The target is a DUF2249 domain-containing protein from Actinomycetes, possibly a single domain of it: MPHDLPLTEPGTHGCGCHDTGLPTLDARVIPGAIRHGAILGALSQVRPGAGMILVAPHDPLPLLAQVRETFGEGVEIGYVDREADLAAGDGVRVTLTKTHP

The starting binder is a nanobody of 119 residues: QVQLAETGGGLVQPGGARTLSCAASESITDFHVMGWYRQAPGKPRELVAEIILGRMTEYGDSLKGRFTISRDNAANTVNLQMNNLAPEDTALYYCNAVWATDDGPTHYWGQGTQVTVSS

Folding the sequences together gives this model.
């Protein structure tokens, strides 16, 4: 299966509303042995002022600690809705935003 | 091993304020999450406030705005400032710390400190 990063909001026929979203990386389909490296690698390519959404199979606290160690204040970490995602058990959505220098 | 010690409980008049403190036997930066839970008689334990990765804060739905969680790195404590206290805030307040691996979280709990709000 290809492991390309999909765009999360492909163009749709509609009202002409501007609808820009962050690209999403679905880590649930990445083998565990390479998951952290793949995520950190993807994040390293995100431009300053831009961001991405990570979908993790579980609350990714160890990975997020690694992001903080690697990027410090250069990446802002957030959750879309941590309590809801944990309760649903169908992936935890995390926002990772590159800050401006 | 990991020990959490809560202080600051006691009797408070309605409308009053109080600061709870949690001292940890380890550096508070060693944990992924630190926070406060509470349990009133006959009710389940509920989240009050937590700090995730030393930065992100979450609050129980009814408590945001009245309660503020913070870290004091010099004292190695996690503190809960409680304002405008009401009788429904009467509970045993527990400090919680979380260390997580890819296999899941481990929770550590203090013994709790009682806060009683009386008329």
């Amino acid at each position: 299966m290809p492991h390309d990063l999909p765009l999360t909001e492909p163009g749709t026929h509609g009202c002409g509303c501007h609808d820009t979203g962050l690209p999403t990386l679905d880590a649930r389909v990445i083998p565990g042995a390479i998951r952290h490296g793949a995520i950190l690698g993807a994040l390293s390519q995100v431009r300053p002022g831009a961001g991405m959404i990570l979908v993790a199979p579980h609350d990714p606290l160890p990975l997020l600690a690694q992001v903080r160690e690697t990027f410090g204040e250069g990446v802002e970490i957030g959750y879309v809705d941590r309590e809801a995602d944990l309760a649903a058990g169908d992936g935890v959505r995390v926002t990772l935003t590159k800050t401006h220098p | 091993q990991v020990q959490l010690a809560e202080t600051g409980g006691g009797l408070v008049q309605p409308g009053g304020a109080r600061t709870l403190s949690c001292a940890a036997s380890e550096s508070i930066t060693d944990f992924h999450v630190m926070g406060w839970y509470r349990q009133a008689p006959g009710k389940p334990r509920e989240l009050v406030a937590e700090i995730i990765l030393g930065r992100m804060t979450e609050y129980g739905d009814s408590l945001k705005g009245r309660f503020t969680i913070s870290r004091d790195n010099a004292a190695n404590t996690v503190n809960l400032q409680m304002n405008n206290l009401a009788p429904e805030d009467t509970a045993l307040y527990y400090c919680n710390a979380v260390w997580a691996t890819d296999d899941g979280p481990t929770h550590y709990w203090g013994q709790g400190t009682q806060v009683t709000v009386s008329s």

The site spans the target's helical residues His36, Leu61, Pro62, Leu64, Ala65, Arg68 and Arg82, strand residues Ile77, Gly78 and Tyr79, and loop residues His58 and Asp59. The nanobody meets it with its three binding loops, CDR1, CDR2 and CDR3. Numbering is sequential along each chain, with no antibody scheme applied.

Every structure and binding outcome here is computed, not measured. Each candidate carries substitutions in the incumbent, the best nanobody so far, and is compared with it.

What does Val33→Ile in CDR1 do?

Prediction: The modelled interaction gets stronger. Both side chains rest against target Leu61, and isoleucine's extra carbon probably fills that hydrophobic contact better. This candidate becomes the incumbent.

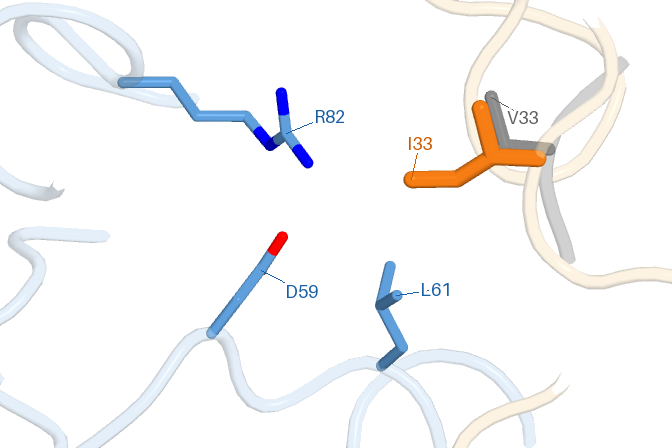
Val33→Ile near target Asp59, Leu61 and Arg82, with the old side chain gray, the new one orange and target residues blue. Throughout, dashed lines are the polar contacts of just the one model drawn; the text follows the consensus of the predictions, so the two can differ.

How does Leu53→Gly in CDR2 fare?

Prediction: It is expected to diminish binding sharply. Leu53 lies across target Leu61, Leu64 and Ala65, and with glycine no reliable complex emerges. Removing the side chain presumably leaves this nonpolar patch uncovered and loosens the loop.

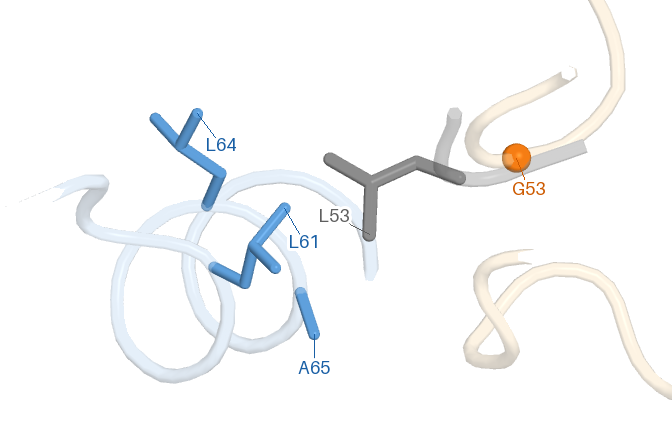
Leu53→Gly, laid onto the incumbent's pose, with target Leu61, Leu64 and Ala65.

What follows from Asp102→Ser in CDR3?

Prediction: The modelled interaction weakens. Aspartate grazes target His36 and Pro62, whereas serine brushes only Pro62. A carboxylate may suit the nearby histidine better than a short hydroxyl side chain does, though the lost contact is faint.

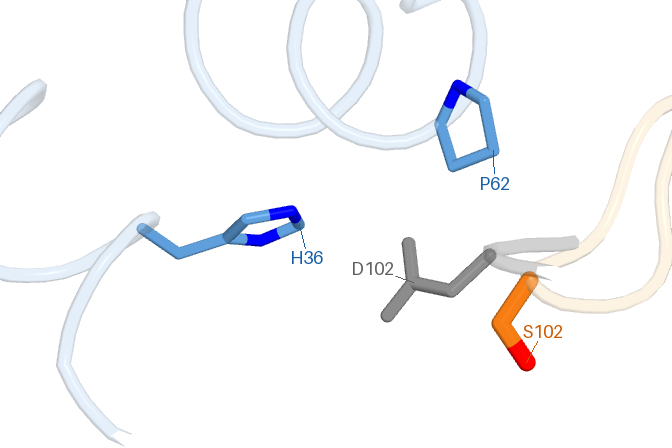
Asp102→Ser beside target His36 and Pro62.

What happens with Ile33→Val in CDR1, Glu58→Leu in CDR2 and Pro105→Ser in CDR3?

Prediction: The trio is computed to diminish binding. Valine still meets target Leu61 but undoes the earlier gain. Leu58 leans on target Arg82 without the salt bridge that glutamate forms, and position 105 has no lasting contact either way. The first two changes could both contribute.

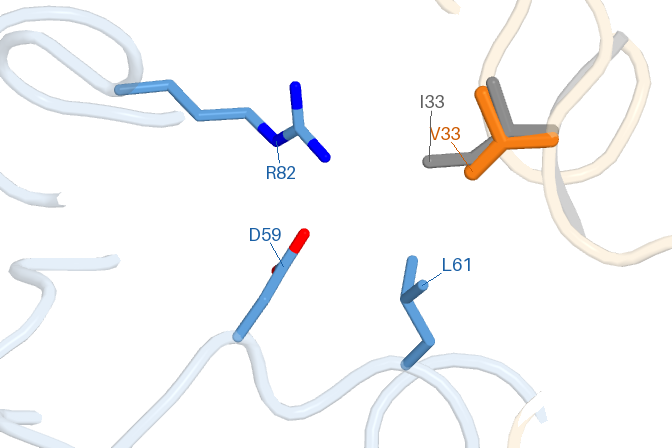
Ile33→Val with target Asp59, Leu61 and Arg82.

What is the effect of Ala100→Tyr in CDR3?

Prediction: The modelled interaction gets much weaker. Alanine's methyl group sits against target Leu61 and Pro62, while the tyrosine candidate cannot be placed with confidence. The space is probably too tight for an aromatic ring.

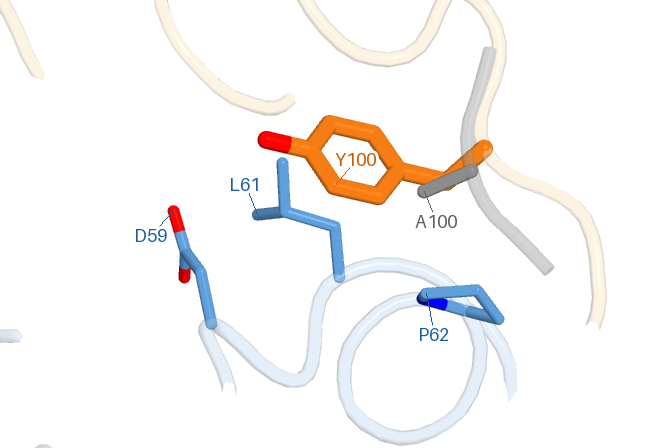
Ala100→Tyr with target Asp59, Leu61 and Pro62.

How does His32→Asn in CDR1 fare alongside Glu50→Ala and Ile52→Phe in CDR2?

Prediction: Expected binding falls steeply, and no dependable pose remains. In the incumbent, His32 covers target Leu61 and Pro62, while Glu50 forms a salt bridge with target Arg82 and Ile52 rests against that same arginine. A lost ring, a lost charge or added bulk could each be responsible.

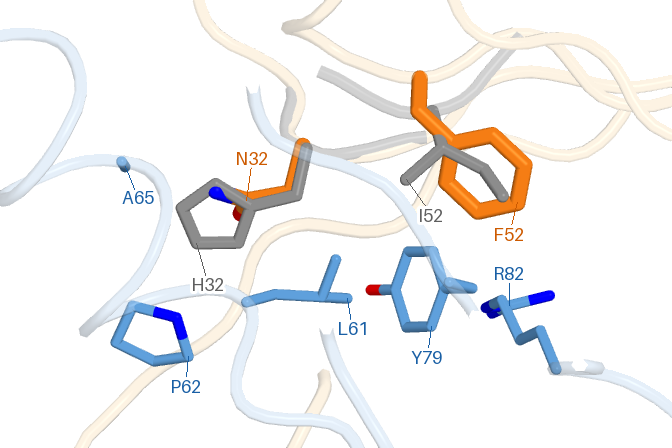
Ile52→Phe and His32→Asn, laid onto the incumbent's pose, with target Leu61, Pro62, Ala65, Tyr79 and Arg82.

What comes of Leu53→Met and Glu58→Tyr in CDR2, with Ala100→Tyr in CDR3?

Prediction: The set is predicted to diminish binding greatly, leaving the binding mode unresolved. It alters both nonpolar contacts at 53 and 100 and removes Glu58's charge from beside target Arg82. Tyr100 alone already causes such a loss, so this says little about the other two.

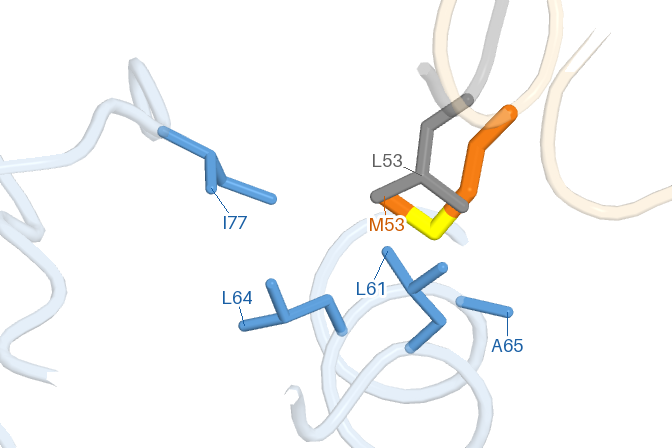
Leu53→Met with target Leu61, Leu64, Ala65 and Ile77.

What does Arg55→Glu in CDR2 do?

Prediction: It is predicted to boost binding. Arg55 forms a salt bridge with target Glu73 but sits close to the like charge of target Arg68. Glutamate bridges to Arg68 instead, so turning a repulsion into an attraction apparently outweighs the lost pairing. This candidate is the new incumbent.

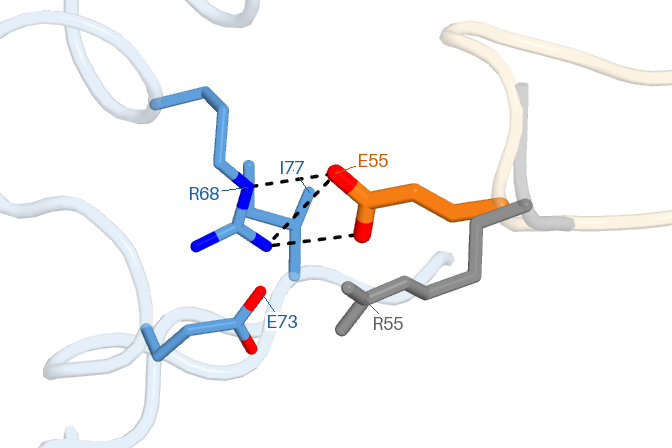
Arg55→Glu with target Arg68, Glu73 and Ile77.

What results from His32→Tyr in CDR1, with Glu55→Asp and Glu58→Tyr in CDR2?

Prediction: The modelled interaction becomes far weaker. Tyr32 adds target Ala65 to histidine's contacts, Asp55 keeps the bridge to target Arg68, and the nanobody's Leu53 now touches Arg68 too. However, Tyr58 trades the bridge with target Arg82 for packing on target Tyr79. The nanobody's Met56 loses Tyr79, and its Asp102 loses the incumbent's hydrogen bond to target His36. The new packing seems a poor exchange, though no single substitution can be blamed.

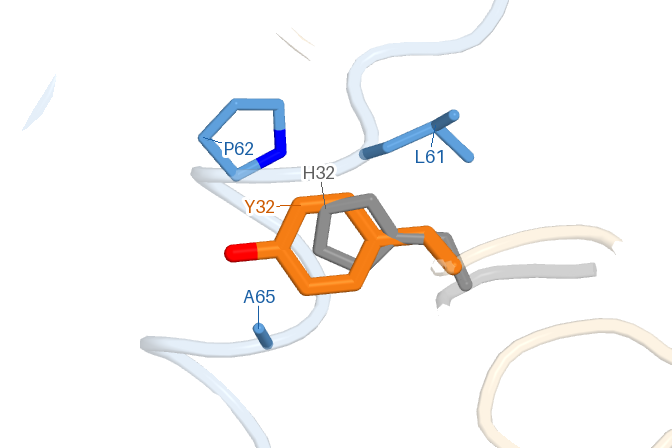
His32→Tyr with target Leu61, Pro62 and Ala65.

How do Leu53→Lys and Met56→Arg in CDR2 fare with Asp102→His in CDR3?

Prediction: They are expected to diminish binding severely, and the model finds no trustworthy pose. Positive charges replace nonpolar residues facing the target's Leu61 patch and its Ile77 to Tyr79 strand, and the aspartate that bonds to target His36 is gone. Burying those charges is plausibly costly.

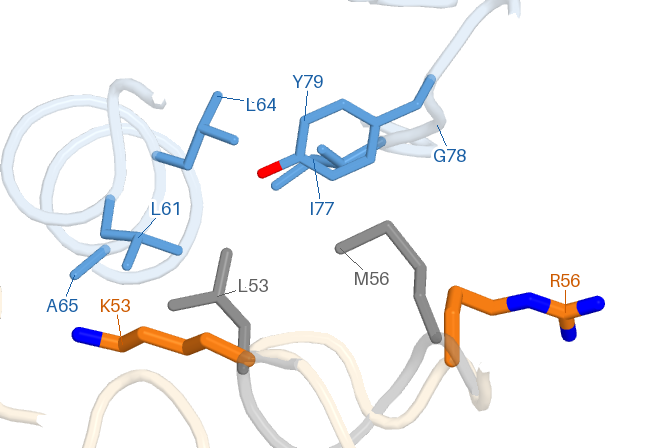
Met56→Arg and Leu53→Lys, laid onto the incumbent's pose, with target Leu61, Leu64, Ala65, Ile77, Gly78 and Tyr79.

What about Leu53→Phe and Glu55→Arg in CDR2, plus Thr101→Leu in CDR3?

Prediction: The modelled interaction weakens drastically, with no convincing complex. Arg55 gives up the bridge to target Arg68, but earlier designs hold a pose with that arginine. This suggests an added cost from bulk, either at 53 or at 101, where threonine only skims target Pro62.

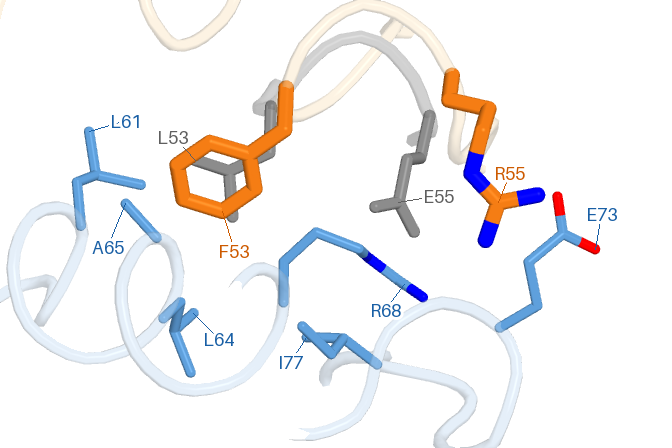
Leu53→Phe and Glu55→Arg with target Leu61, Leu64, Ala65, Arg68, Glu73 and Ile77.

What follows from Ile33→Leu in CDR1, Leu53→Val in CDR2 and Ala100→Gly in CDR3?

Prediction: Computed binding is greatly diminished, and the pose becomes uncertain. All three original residues touch target Leu61. Each change is chemically modest, but reshaping one side chain and trimming two probably spoils the close fit around that leucine.

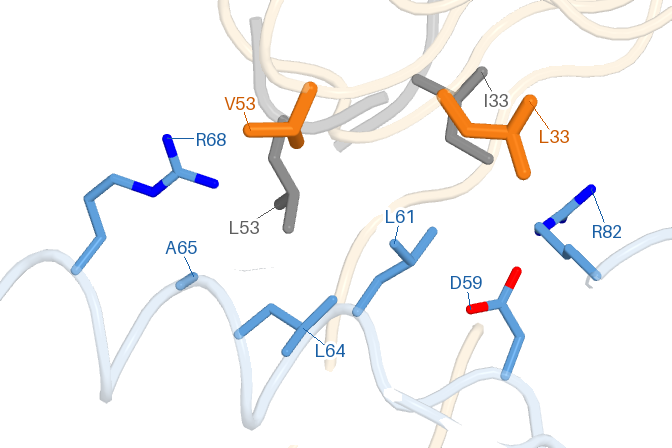
Leu53→Val and Ile33→Leu with target Asp59, Leu61, Leu64, Ala65, Arg68 and Arg82.

What is the effect of Met56→Leu in CDR2?

Prediction: The modelled interaction gets weaker. Methionine runs along target Ile77, Gly78 and Tyr79, while leucine misses Gly78. The shorter, branched side chain may follow the strand less closely in this setting.

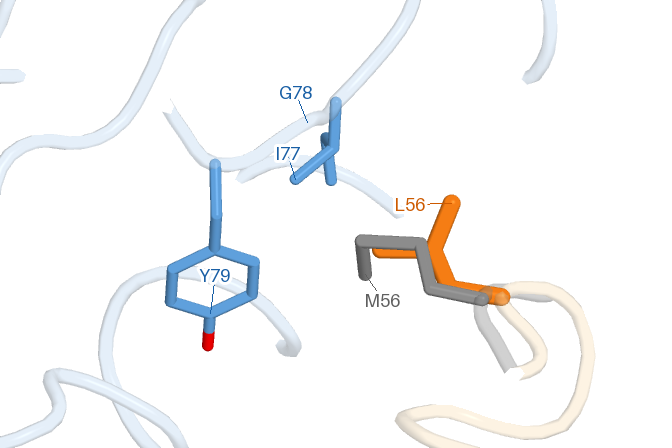
Met56→Leu with target Ile77, Gly78 and Tyr79.

What happens when Met56→Leu comes with Gly104→Ala and Pro105→Glu in CDR3?

Prediction: The combination is predicted to boost binding, and all three enter the incumbent. The contacts hardly explain why. Leu56 keeps only target Tyr79, which the nanobody's Ile52 no longer touches. Ala104 makes no lasting contact, and Glu105 approaches the like charge of target Asp59. The nanobody's Asp102 does gain packing against target His36. Since Leu56 alone is unfavorable, the CDR3 pair probably supplies the benefit, perhaps by reshaping the loop.

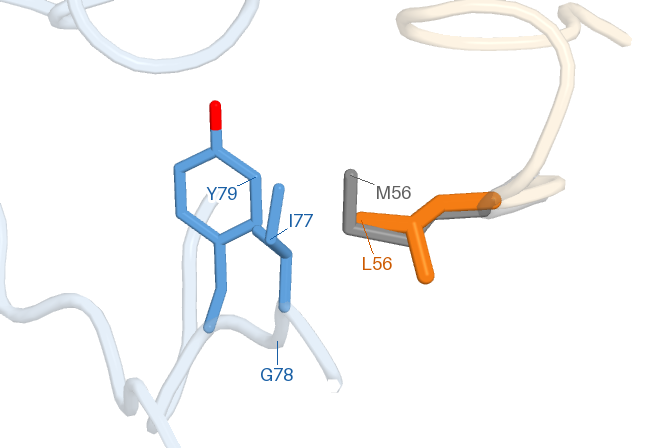
Met56→Leu beside target Ile77, Gly78 and Tyr79.

How does His32→Trp in CDR1 fare?

Prediction: The modelled interaction gets much weaker. Tryptophan keeps target Leu61 and Pro62 and reaches Ala65, and the nanobody's Leu56 picks up target Ile77. But Leu53 loses target Leu61, Ala100 loses target Pro62, and Glu58 loses its bridge to target Arg82. The larger ring seems to push the rest of the interface out of place.

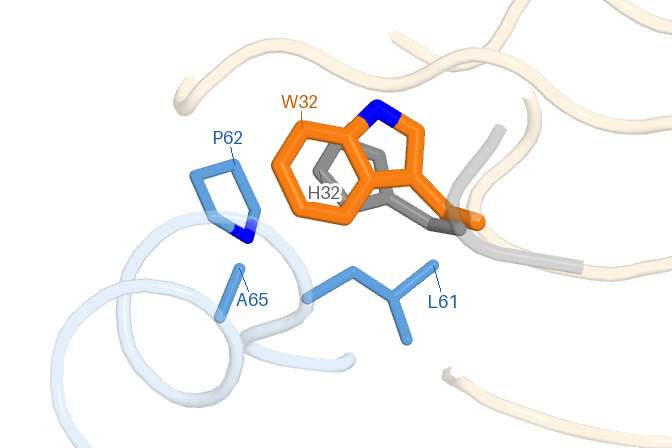
His32→Trp with target Leu61, Pro62 and Ala65.

What comes of Thr29→Phe and Asp30→Asn in CDR1, with Glu55→Arg in CDR2?

Prediction: They are computed to diminish binding heavily. Positions 29 and 30 make no stable target contact before or after. Arg55 again pairs with target Glu73 while crowding target Arg68, a likely part of the loss. The nanobody's His32 also slips off target Pro62, and its Asp102 stops packing against target His36.

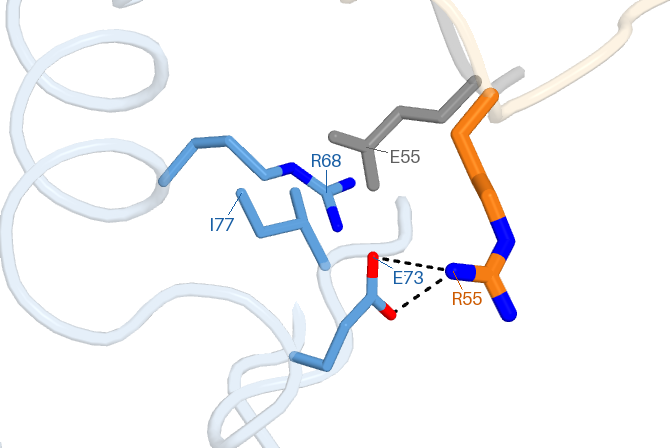
Glu55→Arg with target Arg68, Glu73 and Ile77.

What do Ile33→Tyr in CDR1, Leu56→Trp in CDR2 and Thr101→Leu in CDR3 do?

Prediction: The modelled interaction is far weaker, with no reliable placement. The original residues touch target Leu61, Tyr79 and, lightly, Pro62, respectively. Every replacement is larger, so crowding is plausible, but its source is unclear.

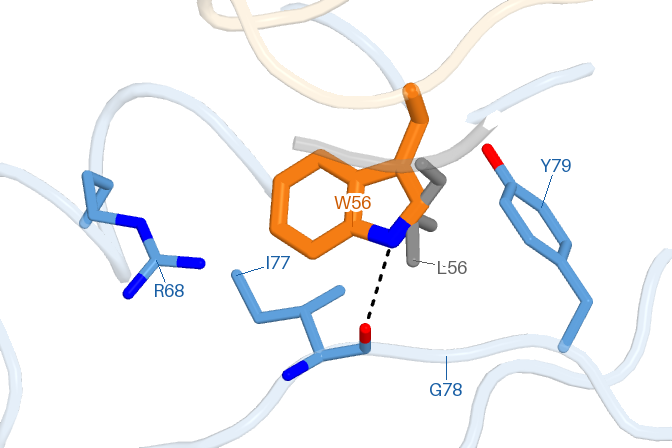
Leu56→Trp with target Arg68, Ile77, Gly78 and Tyr79.

What follows from Leu56→Met in CDR2?

Prediction: Expected binding stays about the same, and the incumbent stands. Methionine keeps target Tyr79 and regains Ile77. The nanobody's Glu58 gains packing against target Arg82, while its Leu53 loses target Leu61. Methionine's earlier advantage therefore seems to depend on the rest of the design.

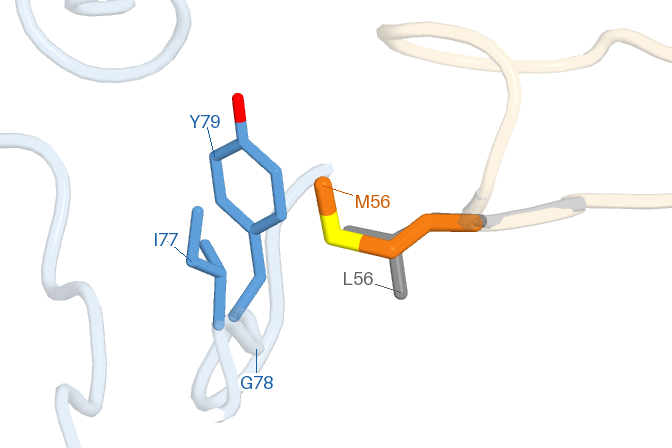
Leu56→Met with target Ile77, Gly78 and Tyr79.

How do Leu53→Ala and Leu56→Gln in CDR2 fare with Ala100→Ile in CDR3?

Prediction: The set is predicted to diminish binding sharply, and no credible pose results. It shrinks the cover over target Leu61, Leu64 and Ala65, makes the partner of target Tyr79 polar, and adds bulk beside target Pro62. The changes at 53 and 100 echo earlier single substitutions, though neither is isolated here.

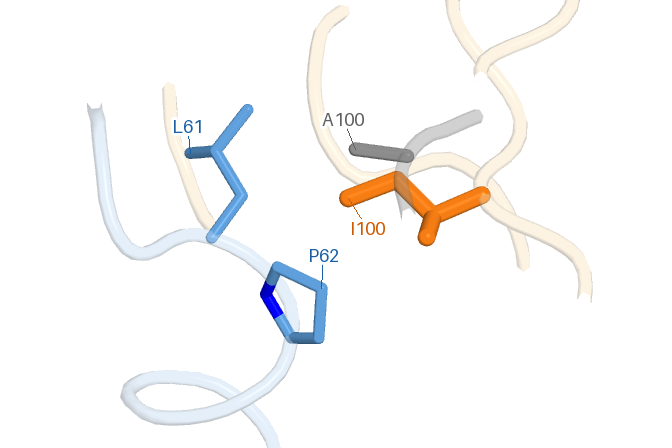
Ala100→Ile, laid onto the incumbent's pose, with target Leu61 and Pro62.

The best design overall carries Val33→Ile, Arg55→Glu, Met56→Leu, Gly104→Ala and Pro105→Glu. Its modelled interaction is much stronger than the starting nanobody's, and its interface is predicted with confidence: QVQLAETGGGLVQPGGARTLSCAASESITDFHIMGWYRQAPGKPRELVAEIILGELTEYGDSLKGRFTISRDNAANTVNLQMNNLAPEDTALYYCNAVWATDDAETHYWGQGTQVTVSS

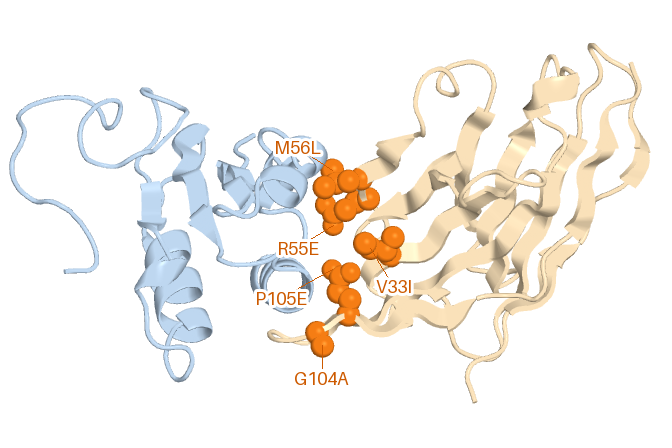
The final complex, with the target pale blue, the nanobody pale orange and side chains that differ from the start as orange spheres.

The predictions favor a closely fitted nonpolar center around target Leu61, Pro62, Leu64 and Ala65, supplied by the nanobody's His32, Ile33, Leu53 and Ala100. Isoleucine does better than valine at 33, and position 100 seems to need a small side chain. Every candidate that replaces Leu53 fares much worse, although only glycine is tested alone.

Around that center, they favor acidic side chains facing the target's basic residues: Glu55 for Arg68, Glu50 and Glu58 for Arg82, and Asp102 for His36. The evidence is direct at 55 and 102, while 50 and 58 change only alongside other positions. Ile52 adds packing against target Arg82. Either leucine or methionine at 56 serves target Tyr79 once Ala104 and Glu105 are present, a pair that appears helpful for reasons the contacts leave open.

The predictions argue against large rings at 32 or 100, removing the side chain at 53, and placing a positive charge beside target Arg68. A new contact is of little value here if it displaces those already holding the interface.